# Reading a nanobody's interface with a pentapeptide repeat protein

The starting design is a nanobody for which modelling finds no reliable position on its target, a pentapeptide repeat-containing protein from unclassified Synechococcales. Every structure and binding outcome here is a computer prediction, not a measurement.

Starting nanobody: QVKLEESGGGLVQAGGSLRLSCAASERTFRYYAMAWFRQAPGAEREFVAVIGPGRGSAYYADSVKGRFTISRDNAKVTVYLQMNNLKREDTAVYFCAVPLLGFTPGSGNPEGYWGQGTQVTVSS

Target: MRASHPLQERKLQERIVTFLQQYASGTRVFTRVVMRNNQPVVSGPDLQGANLSGTDLEDIVLNGANLPQTNFSWANLQGADLCETNLASGNFWHAKLGQAKLKGAKLGAAFLVGADLTGAQLAGADLSYANLKDAILNGTDLDGAILTQAVMPDGSLHD

Modelled complex:
């Protein structure tokens, strides 16, 4: 039997439970500015690679967080602040992202099939290689977004 | 031991309704997704519906969408499956599950806790 990081999986699951308990208690802001080498940087939850599928995270503030490979499939992220967040290779299959703030978000290679991005703010976001097949982009702001090789909602490939 | 106890199964005529319940003995399960699966005779167990933690989203298999509604009562740590307009094809043992490592619909049977199942039989 191959054990692939069982201690790391348990620790990540514990962090997920703590994070969700905090959200359920009313916490919405999960990022803060801290000083590192006398420079301000954003500190956020240690949840990269976490499975947050189906969670209710409406209006959460995760701006600037480092969350690559995080699974938000069928999660409620309506109104979330994800500006400048690293969401590369994230799973957003059928996620609810209506009115989400995603300015400058890193969504390279993200799986956004069927995601609802109605009214989302994606100005300057990196969506290179993202899969937006069947995504809803009604009123979505894509000004300056990078769409190199993205699959667009109709299935066509963007240059 | 952690237990998931399903109830509400039985015999019902086609077109009828049943409501399944699954009570969890562990209060921390209010922070987990809870799901229903079913297994018809001679078939593999298949996904029916899942609801995320708290006021989380619900997701349904195509075969039951519009007829079944999953809901939860977090104070009782109980998940429900309201099954309307039942068809003979809905005959199965229905299982409650709590996935421990998360769950993406269509990804097979999750690791986690499973109930013993409750029989639903739809007659003509």
């Amino acid at each position: 039997m191959r054990a692939s990081h069982p201690l790391q999986e348990r620790k990540l699951q514990e962090r997920i439970v703590t994070f969700l308990q905090q959200y359920a208690s009313g916490t919405r802001v999960f990022t803060r500015v801290v000083m590192r080498n006398n420079q301000p940087v954003v500190s956020g939850p240690d949840l990269q690679g976490a499975n947050l599928s189906g969670t209710d995270l409406e209006d959460i503030v995760l701006n600037g967080a480092n969350l690559p490979q995080t699974n938000f499939s069928w999660a409620n992220l309506q109104g979330a602040d994800l500006c400048e967040t690293n969401l590369a290779s994230g799973n957003f299959w059928h996620a609810k992202l209506g009115q989400a703030k995603l300015k400058g978000a890193k969504l390279g290679a993200a799986f956004l099939v069927g995601a609802d991005l109605t009214g989302a703010q994606l100005a300057g976001a990196d969506l290179s290689y993202a899969n937006l097949k069947d995504a809803i982009l009604n009123g979505t702001d894509l000004d300056g977004a990078i769409l190199t090789q993205a699959v667009m909602p109709d299935g066509s490939l963007h240059d | 031991q952690v237990k998931l106890e399903e109830s509400g199964g039985g015999l019902v005529q086609a077109g009828g309704s049943l409501r399944l319940s699954c009570a969890a003995s562990e209060r921390t399960f209010r922070y987990y997704a809870m799901a229903w699966f079913r297994q018809a005779p001679g078939a593999e167990r298949e996904f029916v519906a899942v609801i995320g933690p708290g006021r989380g989203s619900a997701y349904y298999a195509d075969s039951v969408k519009g007829r079944f509604t999953i809901s939860r009562d977090n104070a009782k740590v109980t998940v429900y499956l309201q099954m309307n307009n039942l068809k003979r094809e809905d005959t199965a043992v229905y299982f409650c599950a709590v996935p421990l490592l998360g769950f993406t619909p269509g990804s097979g049977n999750p690791e986690g806790y499973w109930g013993q199942g409750t029989q639903v039989t739809v007659s003509s």

Residues are numbered sequentially along each chain, not by an antibody scheme. Each design is built on and compared with the incumbent, the best so far.

## Y31F

What happens when binder Y31, in CDR1, loses its hydroxyl? Predicted affinity is lower. Neither design has a dependable pose, so contacts cannot explain why.

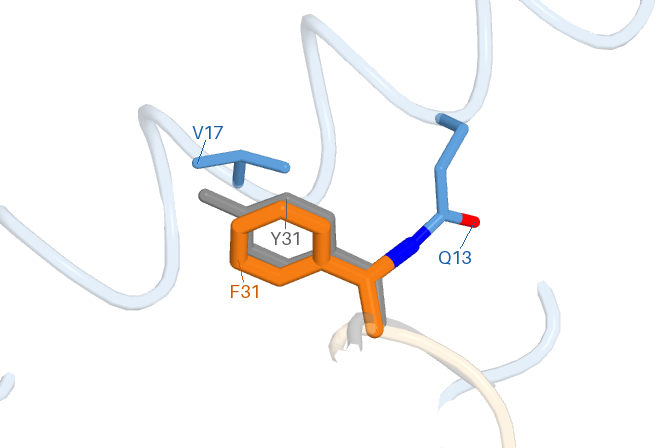
Y31F near target Q13 and V17, with the old binder laid onto the new pose, the old side chain gray, the new one orange and target residues blue. Only one of the repeated predictions is pictured each time, with dashes for its possible hydrogen bonds; the text follows the consensus of the predictions, so the two can differ.

## G102S and F103N

Does a more polar CDR3 help, with serine for glycine and asparagine for phenylalanine? Predicted binding is weaker. The placement stays uncertain, and the two effects cannot be separated.

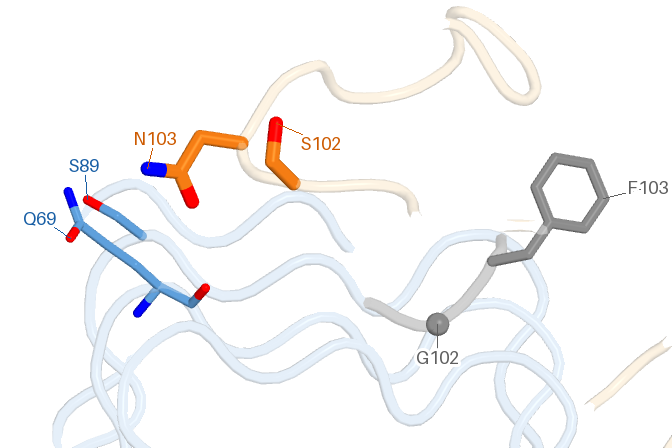
G102S and F103N with target Q69 and S89, the old binder overlaid on the new pose.

## V50Y and R55K

What if CDR2 takes an aromatic ring at 50 and a different positive side chain at 55? The pair lowers predicted affinity, with no trustworthy contacts to implicate either.

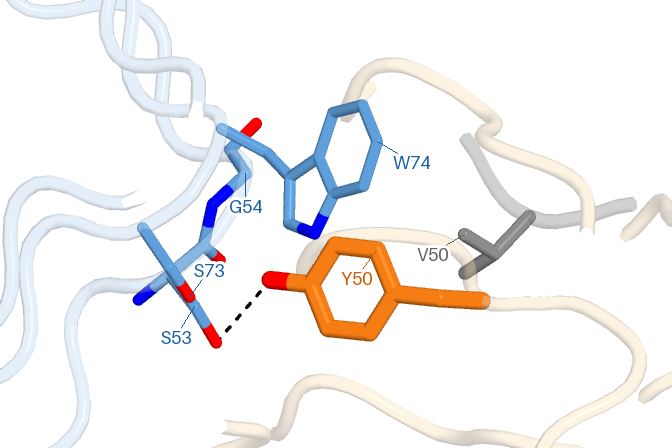
V50Y beside target S53, G54, S73 and W74.

## V50M and L101T

How about flexible methionine at binder position 50, together with small, polar threonine at 101 in CDR3? Predicted binding weakens, and the pose remains unresolved.

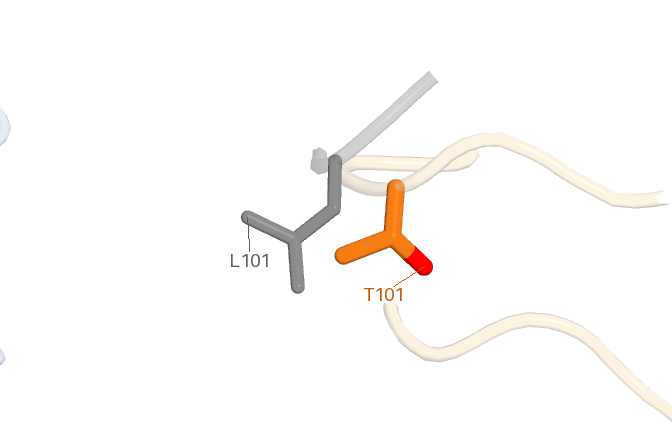
L101T, the old binder overlaid on the new pose, with no target residue close enough to draw.

## R55N

Can CDR2 spare the positive charge of R55? With asparagine, predicted affinity drops. Both designs lacking this arginine fall behind, though no target partner can be assigned to it.

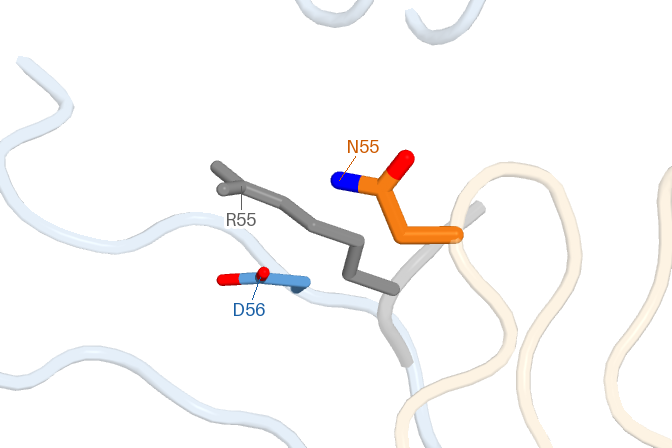
R55N beside target D56.

## Y32V

Would a compact valine serve CDR1 better than the ring of Y32? Binding is predicted to be weaker, again without a reliable structure to interpret.

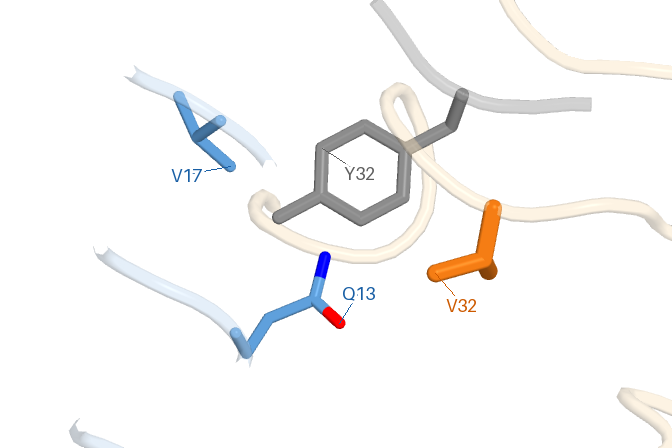
Y32V near target Q13 and V17.

## Y31Q and G102T

What follows when binder Y31 becomes an amide and G102 gains a branched side chain? This design has lower predicted affinity and still no settled placement.

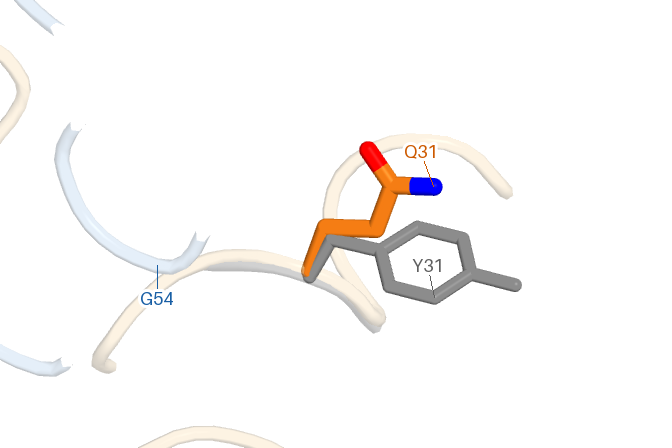
Y31Q near target G54, the old binder overlaid on the new pose.

## Y31L

Could hydrophobic leucine stand in for binder Y31? Predicted binding is weaker, and the starting design remains the incumbent. Since phenylalanine also falls short, tyrosine's hydroxyl-bearing ring may matter, though no pose here confirms it.

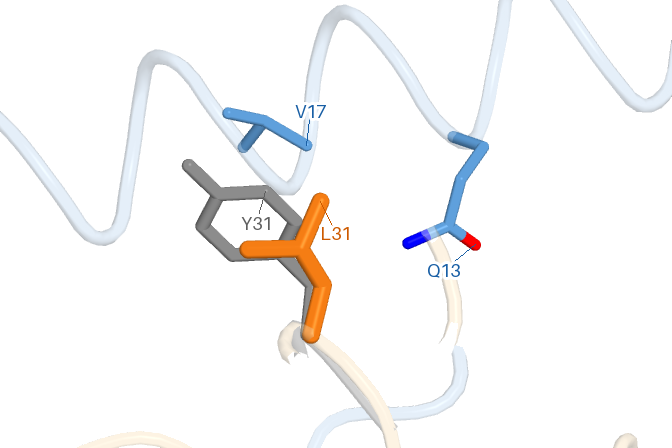
Y31L with target Q13 and V17, the old binder overlaid on the new pose.

## S57V and L100V

What do valines do in place of S57 in CDR2 and L100 in CDR3, neither of which has a known partner? Predicted affinity is higher, and both mutations enter the new incumbent.

A pose now emerges. Binder V57 packs against target G54 and W74, with a backbone-to-backbone hydrogen bond to the first and a backbone hydrogen bond to the second. Binder V100 makes a backbone hydrogen bond to target N51. Valine favors an extended backbone and offers a nonpolar surface, which may suit this site, but the comparison cannot divide the credit.

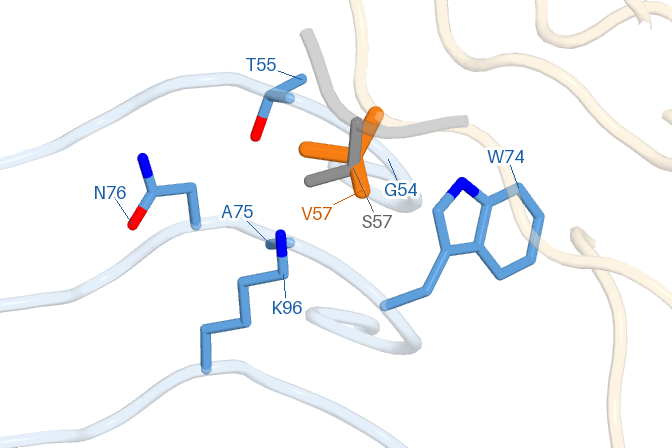
S57V among target G54, T55, W74, A75, N76 and K96.

## Y59F

Binder Y59, in CDR2, rests against target W74, W93 and H94. What does removing its hydroxyl do? Predicted affinity is essentially unchanged, so the incumbent keeps tyrosine. F59 only grazes target H94, while binder T104 gains packing against target W93, perhaps offsetting the loss.

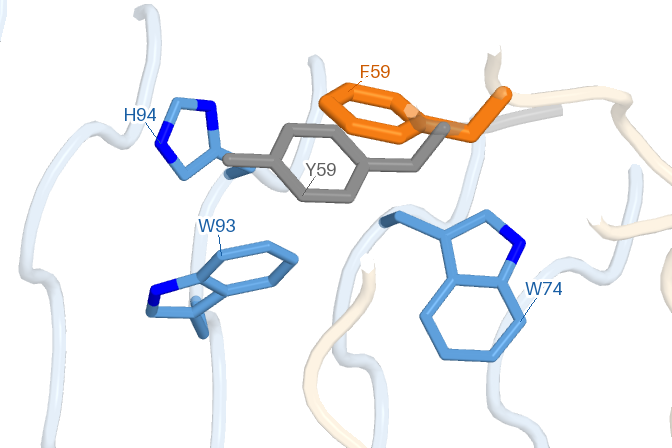
Y59F beside target W74, W93 and H94.

## G54L

The binder's own G54, in CDR2, makes no consistent target contact. What if it becomes leucine? Predicted binding is much stronger, and this design takes over as incumbent.

L54 packs against L20 on a target helix, and covering that hydrophobic side chain is the likely benefit. The wider interface shifts too: binder Y31 gains a hydrogen bond to target Q21, and binder T104 meets target W93. Binder V57 and F103 lose their packing against target W74, and binder E111 loses its salt bridge with target R2, costs that the gains apparently outweigh.

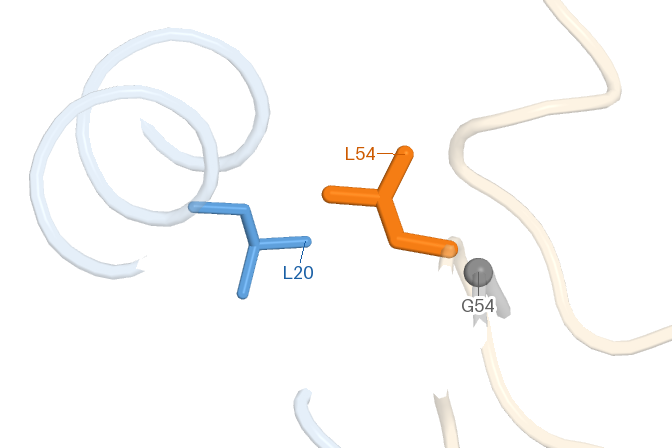
G54L beside target L20.

## L54N

Binder L54 now leans on target L20. Can asparagine, similar in size but polar, take its place? Predicted affinity is far lower, and the pose becomes unreliable. Leucine thus beats both glycine and asparagine, suggesting that the position needs nonpolar surface as well as bulk.

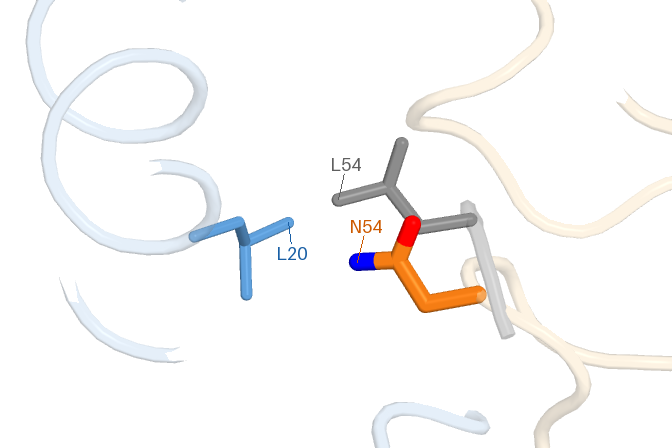
L54N beside target L20.

## P53N and Y59F

In CDR2, P53 touches target L20 and T55, while Y59 touches target W93. How do asparagine and phenylalanine fare in their places? Predicted binding is much weaker, with no credible placement left. Y59F is neutral in an earlier background, so suspicion falls on losing proline's rigidity and packing, although P53N is not tested alone.

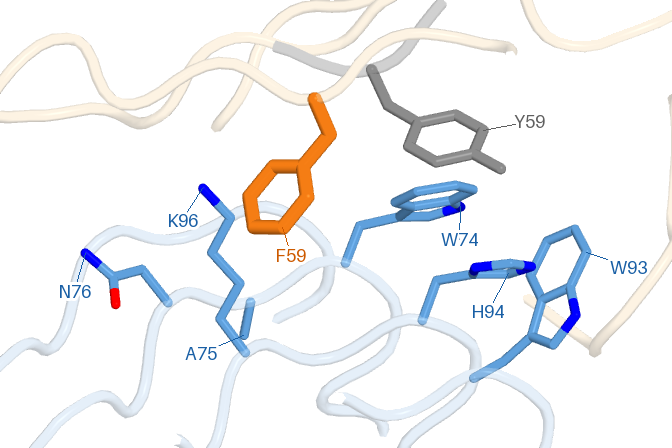
Y59F with nearby target residues, including W74, W93 and H94.

## Y32R and G102M

Binder Y32 packs against target Q13, and binder G102 brushes target N51 and N71. What do two long side chains bring? Predicted affinity falls. R32 only skims Q13, and M102 engages N51 and N71 no more closely than glycine does. The pair plausibly gives up aromatic packing for nothing in return.

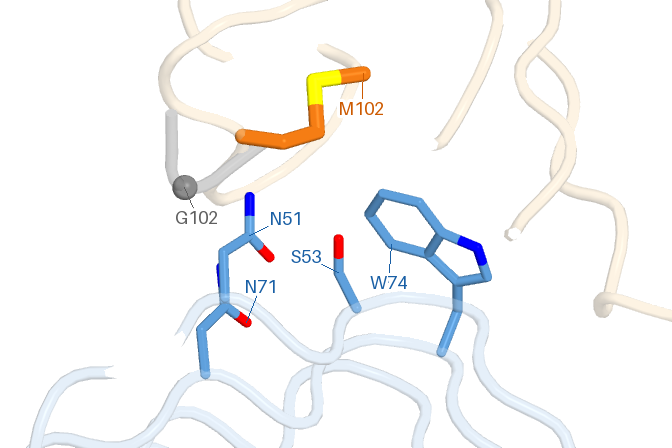
G102M near target N51, S53, N71 and W74.

## G52S and F103H

Binder G52, in CDR2, lightly contacts target G54 and W74, while binder F103 makes a backbone hydrogen bond to target S73. Do serine and histidine suit these spots? Binding is predicted to be far weaker, and the pose is no longer dependable. Serine may crowd a tight space, or histidine may be too polar, but neither is isolated.

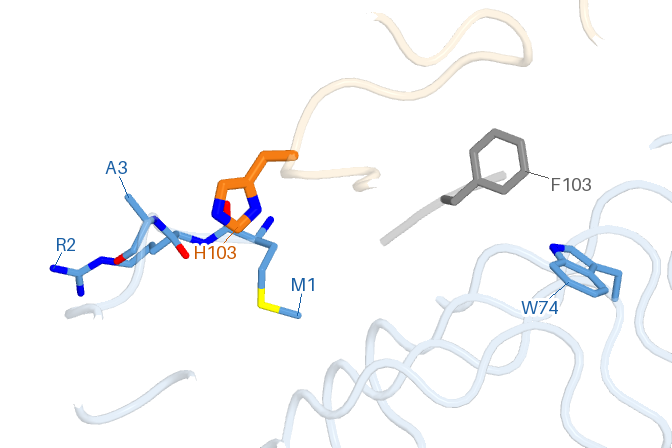
F103H with target M1, R2, A3 and W74, the variant overlaid on the earlier design's pose.

## L101R

Binder L101 makes only glancing contact with target N51. What happens with arginine at this CDR3 position? Predicted affinity rises, and the mutation joins the incumbent.

R101 forms a salt bridge with E9 on a target helix. Its length and positive charge probably supply an interaction unavailable to leucine. Around target W74, binder V57 and F103 regain their packing and V57 gains a backbone hydrogen bond, while binder A33 loses its packing.

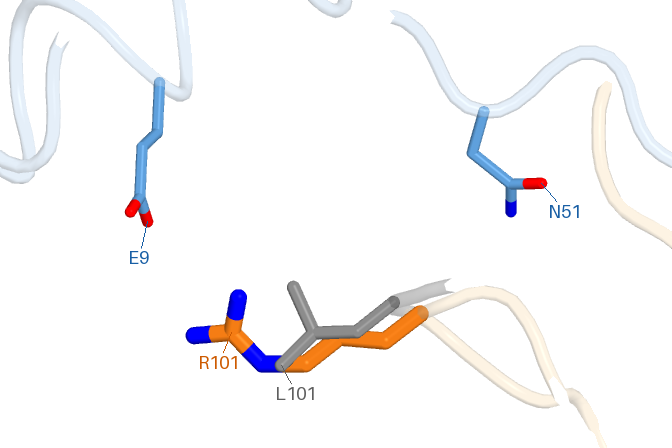
L101R with target E9 and N51.

## V57S

Binder V57 packs against target G54, D56, W74 and N76, with backbone hydrogen bonds to G54 and W74. What does a return to serine do? Predicted binding is weaker, so valine stays.

S57 keeps only the backbone-to-backbone bond with target G54. At target W74, binder A33 regains packing and binder F103 trades packing for a backbone hydrogen bond. This reversal isolates a contribution from valine in this background, most likely through the surface its branched side chain covers.

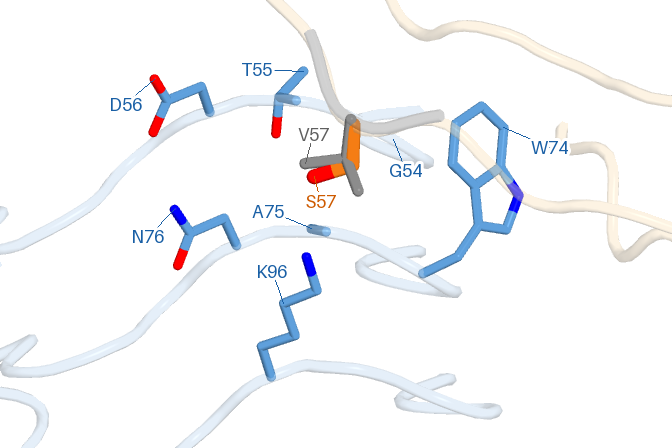
V57S among target residues including G54, D56, W74 and N76.

## What this target wants from a binder

The best design carries G54L, S57V, L100V and L101R. Its predicted affinity is far higher than the starting design's, and its interface is modelled with moderate confidence.

Its sequence: QVKLEESGGGLVQAGGSLRLSCAASERTFRYYAMAWFRQAPGAEREFVAVIGPLRGVAYYADSVKGRFTISRDNAKVTVYLQMNNLKREDTAVYFCAVPVRGFTPGSGNPEGYWGQGTQVTVSS

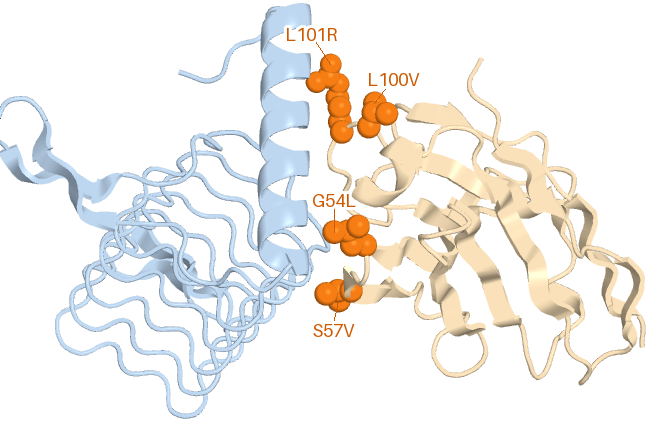
The whole complex, with the target pale blue, the binder pale orange and the side chains that differ from the start as orange spheres.

The predictions favor nonpolar cover for two target patches. On the helical patch, binder P53 and L54 meet target L20. Binder Y31 lies against target V17, L20 and Q21 and hydrogen bonds to Q21, while binder Y32 rests on target Q13. In the target's loops, W74 gathers binder V50, V57, Y59, F103 and P105, and W93 takes binder Y59, T104 and P105.

The best-supported binder choices are a hydrophobic leucine at 54, a branched valine at 57 with its backbone paired to target G54, and a long, positive arginine at 101 reaching target E9. The contribution of V100 alone is unknown.

The predictions disfavor asparagine or glycine at binder position 54, serine at 57, and the tested replacements for Y31, Y32 and R55. They also suggest leaving binder V50, G52, P53, G102 and F103 alone, though that evidence comes only from paired mutations.